Side-chain swaps in a nanobody against an RTX toxin-activating acyltransferase

The target is the RTX toxin-activating lysine-acyltransferase of Chromobacterium amazonense.

Target sequence: MDFESSSIPRHNLLGGILSISLNSDSHKSYTLEQWERRVVPALMLGQFSYYLSDEGLPLAFCNWAFVSTAVRSALLTGGRDIVPSDWQSGDSPFIVELIAPFGHEQQVVADVAERVFKISRGDKICVQRGLRHTGIGYVTKSVEWIGI

Starting nanobody, numbered sequentially along the chain: QVQLQESGGGLVQAGGSLRLSCAASERDDSLDGVGWFRQGPGKEREFAAAIDGSDDDPYYADSVKGRFTISRDNDKNTVYLQMNSLKPDDTAVYYCAAIEIPENDQDGHRTMKIYWGQGTQVTVSS

Predicted structure:
Amino acid sequence: MDFESSSIPRHNLLGGILSISLNSDSHKSYTLEQWERRVVPALMLGQFSYYLSDEGLPLAFCNWAFVSTAVRSALLTGGRDIVPSDWQSGDSPFIVELIAPFGHEQQVVADVAERVFKISRGDKICVQRGLRHTGIGYVTKSVEWIGI
Amino acid sequence: QVQLQESGGGLVQAGGSLRLSCAASERDDSLDGVGWFRQGPGKEREFAAAIDGSDDDPYYADSVKGRFTISRDNDKNTVYLQMNSLKPDDTAVYYCAAIEIPENDQDGHRTMKIYWGQGTQVTVSS
């Protein structure tokens, strides 16, 4: 589902995601380039979930790509960071960012896995953790497998 | 609307154990999780432990993993937090929280309803 055509809702969404990110030690150290590379394409594609409290407080954000087998392997091994052409390169679901600094991480992952990825309870899903600088860019520090 | 009531807090010496209870006023199958958050003196409220609403899978913050055990008695609508090997740093107000993510989208977002209990004080003396 697309954004409304107004730029104001997009800016409010970006502000909320930034607010959540500032409460995450790993995400608050992202450069603007990393943030743009790993967040913005998902917003343009509608491949994200954004979580607010009843009171409108930003609580969590998760975005994903649908990748080819080759792209999935490259991202999981930490060989390179995601690029724009990766986001819809295949059929394999892949969580790119998971920002849930207030203790809601499992509920967010389960919601996305079941509703969007159609993955059953009892399975696991991979989440990338942190970024590190290489001589030519940034790659994922590590991966974690989270049960659904 | 679910109401949560904590009990079991108190004063305990370091190395000791305490069991917290969180009773829900009624059964609510729509909950996506029930768990515990805590707020120590001068600190922000932080996640401690939770149970997934459908599968009883427990989740723990790194700071309590191995020492705390969360469990649920569905017949009593009660979630328990068994706290062992308590440290002075575990001193906090412990809040029970229930989380619901409704199925429908609103304005390009998901709502996460959070129901908070009143809190129970846990004090660990050295």

All structures and binding outcomes here are computed, and none has been measured.

1. In terms of binding the target, swapping Tyr59 to Asp in CDR2 and Arg110 to Lys in CDR3 is predicted to make the binder inferior to the starting design, which serves as the reference. In that design, Tyr59 hydrogen-bonds to target Gln106 and rests against it. Binder Arg110 pairs its backbone with target Tyr50 and Leu52, lies against Tyr51 and Arg115, and forms a salt bridge with Asp111. The variant cannot be placed reliably, so either the missing ring or lysine's shorter reach could be responsible.

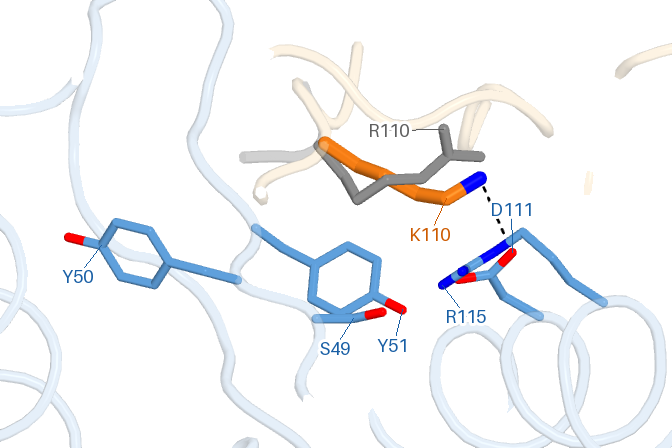
Binder Arg110 to Lys near target Tyr50, Tyr51, Asp111 and Arg115, with the old side chain gray, the new one orange and target residues blue. These views use one predicted model apiece and draw its polar contacts as dashes; a bond that most other predictions lack is treated as absent in the text.

2. If you swap Asp32 to Gln in CDR1 and Ile101 to Trp in CDR3, predicted binding goes down. Both original residues touch target Gln107, and Ile101 also meets target Tyr51 and Asp111. Tryptophan may be too bulky for that space, although no dependable model of the complex emerges to confirm it.

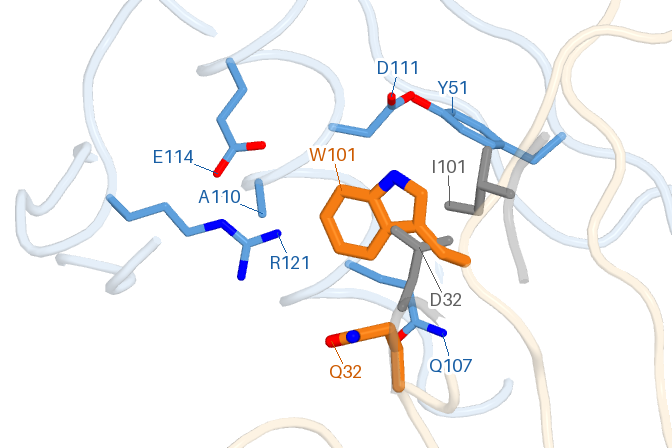
Binder Ile101 to Trp and Asp32 to Gln, with target Tyr51, Gln107 and Asp111.

3. For Gly33 to Tyr in CDR1 with Arg110 to Asp, the prediction is that binding is down. Binder Gly33 only grazes target Gln107, and the variant's position is uncertain. Aspartate would replace the salt bridge to target Asp111 with two neighboring negative charges, a plausible penalty, though the added ring may also interfere.

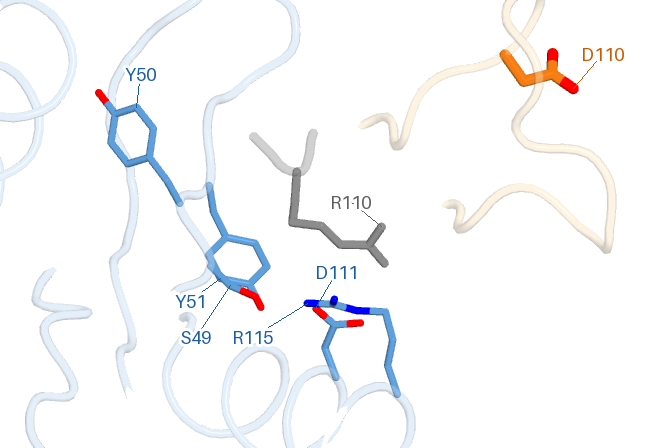
Binder Arg110 to Asp, laid onto the reference pose beside target Tyr51, Asp111 and Arg115.

4. Carrying Asp32 to Asn and, in CDR3, Asn104 to Leu, the nanobody is expected to be a weaker binder than the reference. The first swap removes a charge beside target Gln107, and the second makes a residue with no lasting target contact hydrophobic. The variant has no convincing placement, and the old contacts do not explain the decline.

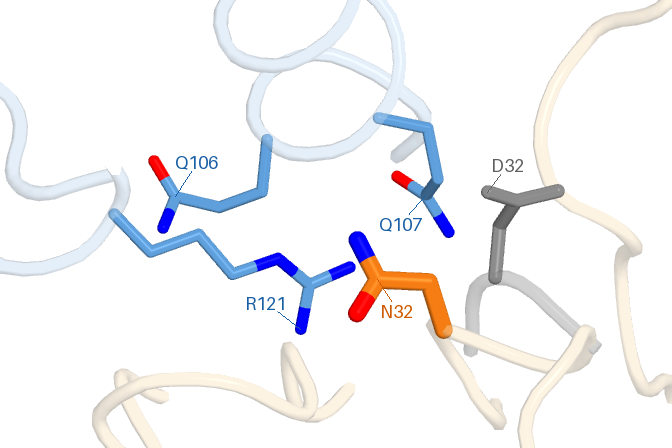
Binder Asp32 to Asn, with target Gln106, Gln107 and Arg121.

5. With Ile101 to Val and Lys113 to Val in CDR3, modelled binding is weaker than for the reference. Valine at 101 offers less surface to target Tyr51, Gln107 and Asp111, while valine at 113 removes a positive side chain that lies against target Asp54. Either loss could matter, but the new contacts are unresolved.

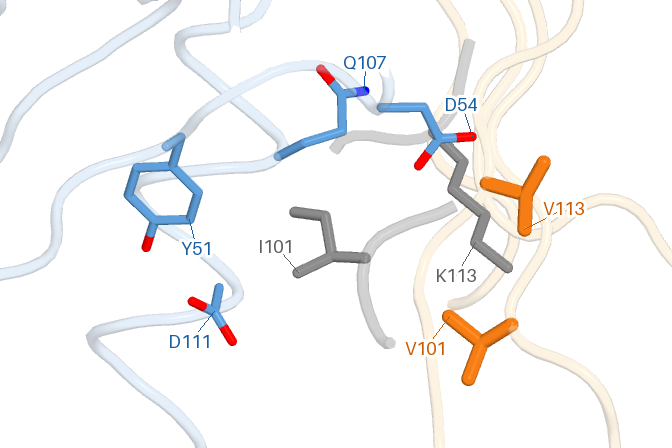
Binder Ile101 to Val and Lys113 to Val, overlaid on the reference pose with target Tyr51, Asp54, Gln107 and Asp111.

6. Swapping Ser54 to Arg in CDR2 and Met112 to Ile in CDR3 is predicted to make the binder superior to the reference. Binder position 54 trades a hydrogen bond to target Arg121 for packing against it. Ile112 keeps methionine's contacts with target Tyr51, Leu59 and His104, along with the backbone bond to Leu52, and binder Ile99 now reaches target His104 too. The stiffer, branched isoleucine may suit this largely hydrophobic patch, but the credit cannot be divided. Both swaps enter the new reference.

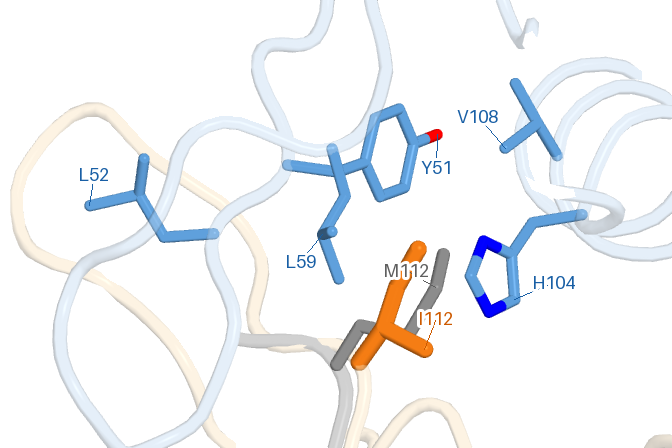
Binder Met112 to Ile among target Tyr51, Leu52, Leu59 and His104.

7. If you swap Gly33 to Val and Arg110 to Gln, computed binding drops sharply. Glutamine is polar but neutral, so it cannot reproduce the salt bridge to target Asp111, while valine adds bulk where glycine skims target Gln107. Without a trustworthy structure, both remain possible causes.

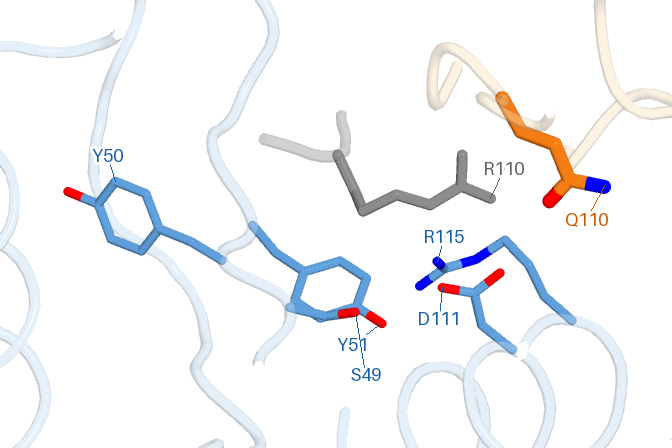
Binder Arg110 to Gln, placed on the reference pose near target Tyr51, Asp111 and Arg115.

8. The prediction for Gly108 to Thr and Ile112 to Gln, both in CDR3, is that binding is far down. In the reference, Gly108 brushes target Ser6, Ile8, Phe48 and Tyr50, and threonine might crowd them. Glutamine would put a polar amide against target Tyr51 and Leu59, probably a poor substitute for hydrocarbon. How this variant would sit is unclear.

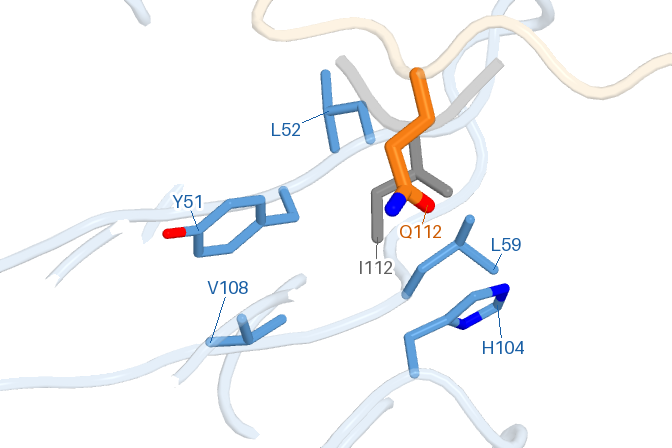
Binder Ile112 to Gln, superimposed on the reference pose with target Tyr51, Leu59 and His104.

9. Carrying Ile99 to Lys and Ile112 to Arg in CDR3, the nanobody is expected to be a much weaker binder than the reference. Both isoleucines lean on target His104, and Ile112 also covers target Tyr51 and Leu59. No reliable arrangement is found, but burying two positive charges there would likely cost more in lost hydration than it returns.

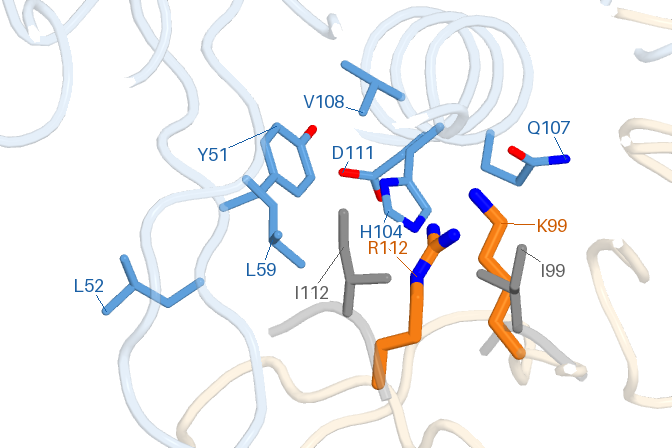
Binder Ile112 to Arg and Ile99 to Lys, laid onto the reference pose with target Tyr51, Leu59, His104 and Gln107.

10. With Asp32 to Tyr and the CDR3 swap Asp107 to Ser in place, predicted binding is weaker than for the reference. Tyr32 spreads over target Gln107, Ala110 and Asp111, binder Ser107 gains a backbone hydrogen bond to target Ser7, and binder Ile99 adds contact with target Gln107. However, that glutamine loses its hydrogen bonds to binder Tyr59 and to the backbone of binder residue 32. These bonds may be worth more than the added contact.

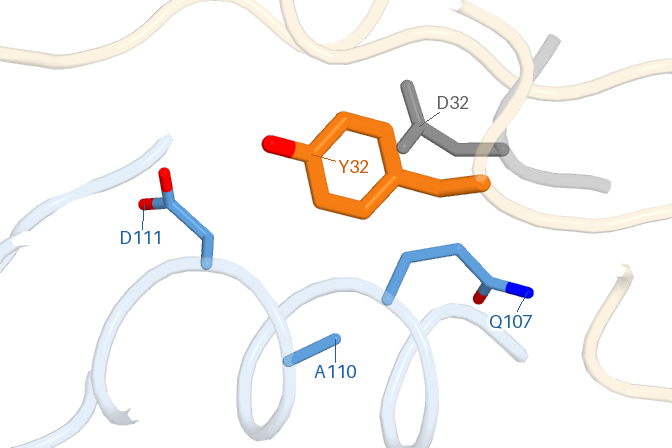
Binder Asp32 to Tyr beside target Gln107, Ala110 and Asp111.

11. Swapping Gly108 to Val and Thr111 to Ile in CDR3 leaves the binder inferior to the reference in computed binding. Valine branches close to the backbone, as threonine does, and may fit poorly near target Phe48. Isoleucine removes a hydroxyl where binder Thr111 meets the charged target Asp54. Both explanations are tentative because the variant's placement is unsettled.

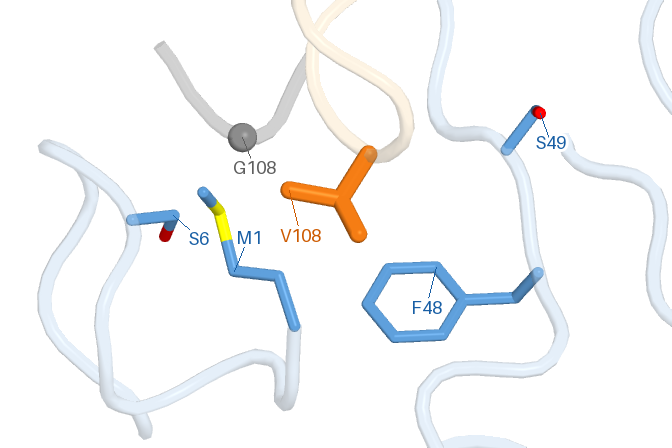
Binder Gly108 to Val, with target Ser6, Phe48 and Ser49.

12. If you swap Asp52 to Lys in CDR2 and Thr111 to Arg, predicted binding goes up. Binder Asp52, salt-bridged to target Arg121 in the starting design, merely grazes target Gln106 and Gln107 in the reference. The longer lysine lies against Gln106 and hydrogen-bonds to the backbone of target Gly147. Binder Arg111 touches target Asp54 more lightly than threonine does, though their opposite charges may help. The gain comes even as binder Arg54 nears the like charge of target Arg121. Both swaps are carried forward.

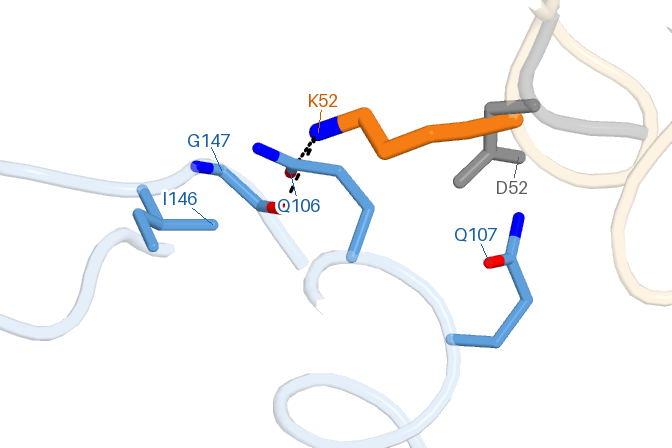
Binder Asp52 to Lys near target Gln106, Gln107 and Gly147.

13. For Gly108 to Ser and His109 to Tyr in CDR3, the computed call is that binding is up. Gly108 has no persistent contact in the current reference, whereas serine rests on target Phe48 and pairs its backbone with Tyr50. Binder His109 touches target Ile8 and Leu52; tyrosine keeps Ile8 and exchanges Leu52 for Leu13 and Tyr50. Together the swaps appear to extend the backbone pairing and cover more hydrophobic surface. Both join the reference.

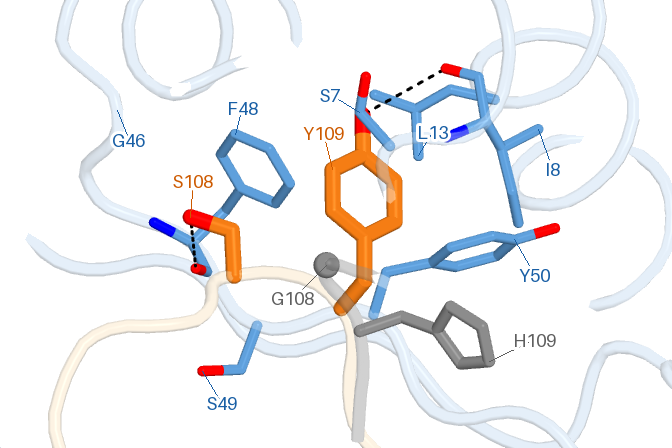
Binder His109 to Tyr and Gly108 to Ser, with target Ile8, Leu13, Phe48 and Tyr50.

14. Carrying Asp32 to Asn and, in CDR2, Asp55 to Ser, the nanobody is expected to bind more weakly than the reference. Asn32 still touches target Gln107 but loses the backbone hydrogen bond to it, and binder position 55 stays marginal near target Arg121. Binder Lys52 gains a hydrogen bond to target Gln106, while binder Arg54 loses a salt bridge with target Glu114. The aspartates may therefore help position their loops.

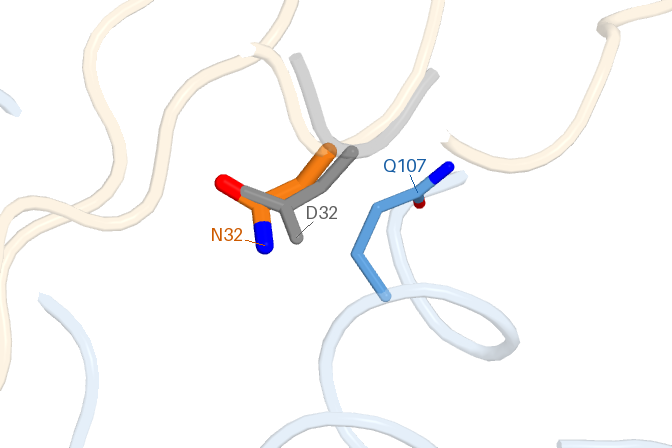
Binder Asp32 to Asn beside target Gln107.

15. With Glu103 to Pro and Arg110 to Phe in CDR3, modelled binding is far weaker than for the reference. Phenylalanine offers a flat surface but no charge to pair with target Asp111. Binder Glu103 has no regular target contact, yet proline could distort the loop. The modelling yields no credible complex to distinguish these effects.

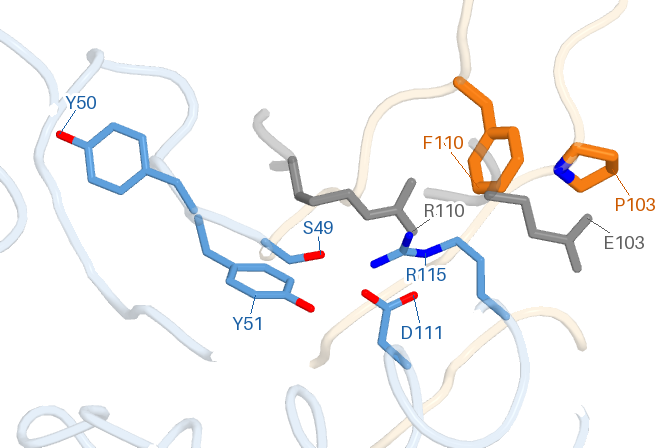
Binder Arg110 to Phe and Glu103 to Pro, overlaid on the reference pose with target Tyr51, Asp111 and Arg115.

The best design is the reference from trial 13, which combines Asp52 to Lys, Ser54 to Arg, Gly108 to Ser, His109 to Tyr, Thr111 to Arg and Met112 to Ile. It is predicted to bind far better than the starting design, with moderate confidence in the modelled interface.

Final sequence: QVQLQESGGGLVQAGGSLRLSCAASERDDSLDGVGWFRQGPGKEREFAAAIKGRDDDPYYADSVKGRFTISRDNDKNTVYLQMNSLKPDDTAVYYCAAIEIPENDQDSYRRIKIYWGQGTQVTVSS

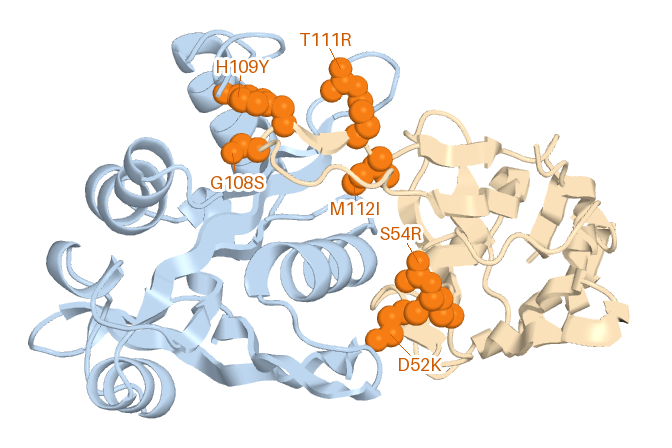
The whole final complex, with the target pale blue, the binder pale orange and side chains that differ from the start as orange spheres.

Against this target, the predictions favor a CDR3 whose backbone pairs with target Tyr50 and Leu52 through binder positions 108, 110 and 112. Along that stretch they favor a small serine at 108, an aromatic tyrosine at 109 facing target Ile8 and Leu13, and arginine at 110 opposite target Asp111. Isoleucines at binder positions 99, 101 and 112 supply hydrophobic packing across target Tyr51, Leu59, His104 and Gln107. Outside CDR3, the favored design keeps Asp32 and Tyr59 hydrogen-bonded to target Gln107, and uses long, positive side chains at 52 and 54 to reach target Gly147 and Glu114.

The predictions disfavor replacing binder Arg110 or Asp32, resizing Ile101, placing polar or charged groups at 99 or 112, and adding bulk at 33 or a branched side chain at 108. Because every swap is tested with a partner, each of these preferences remains an inference from paired changes.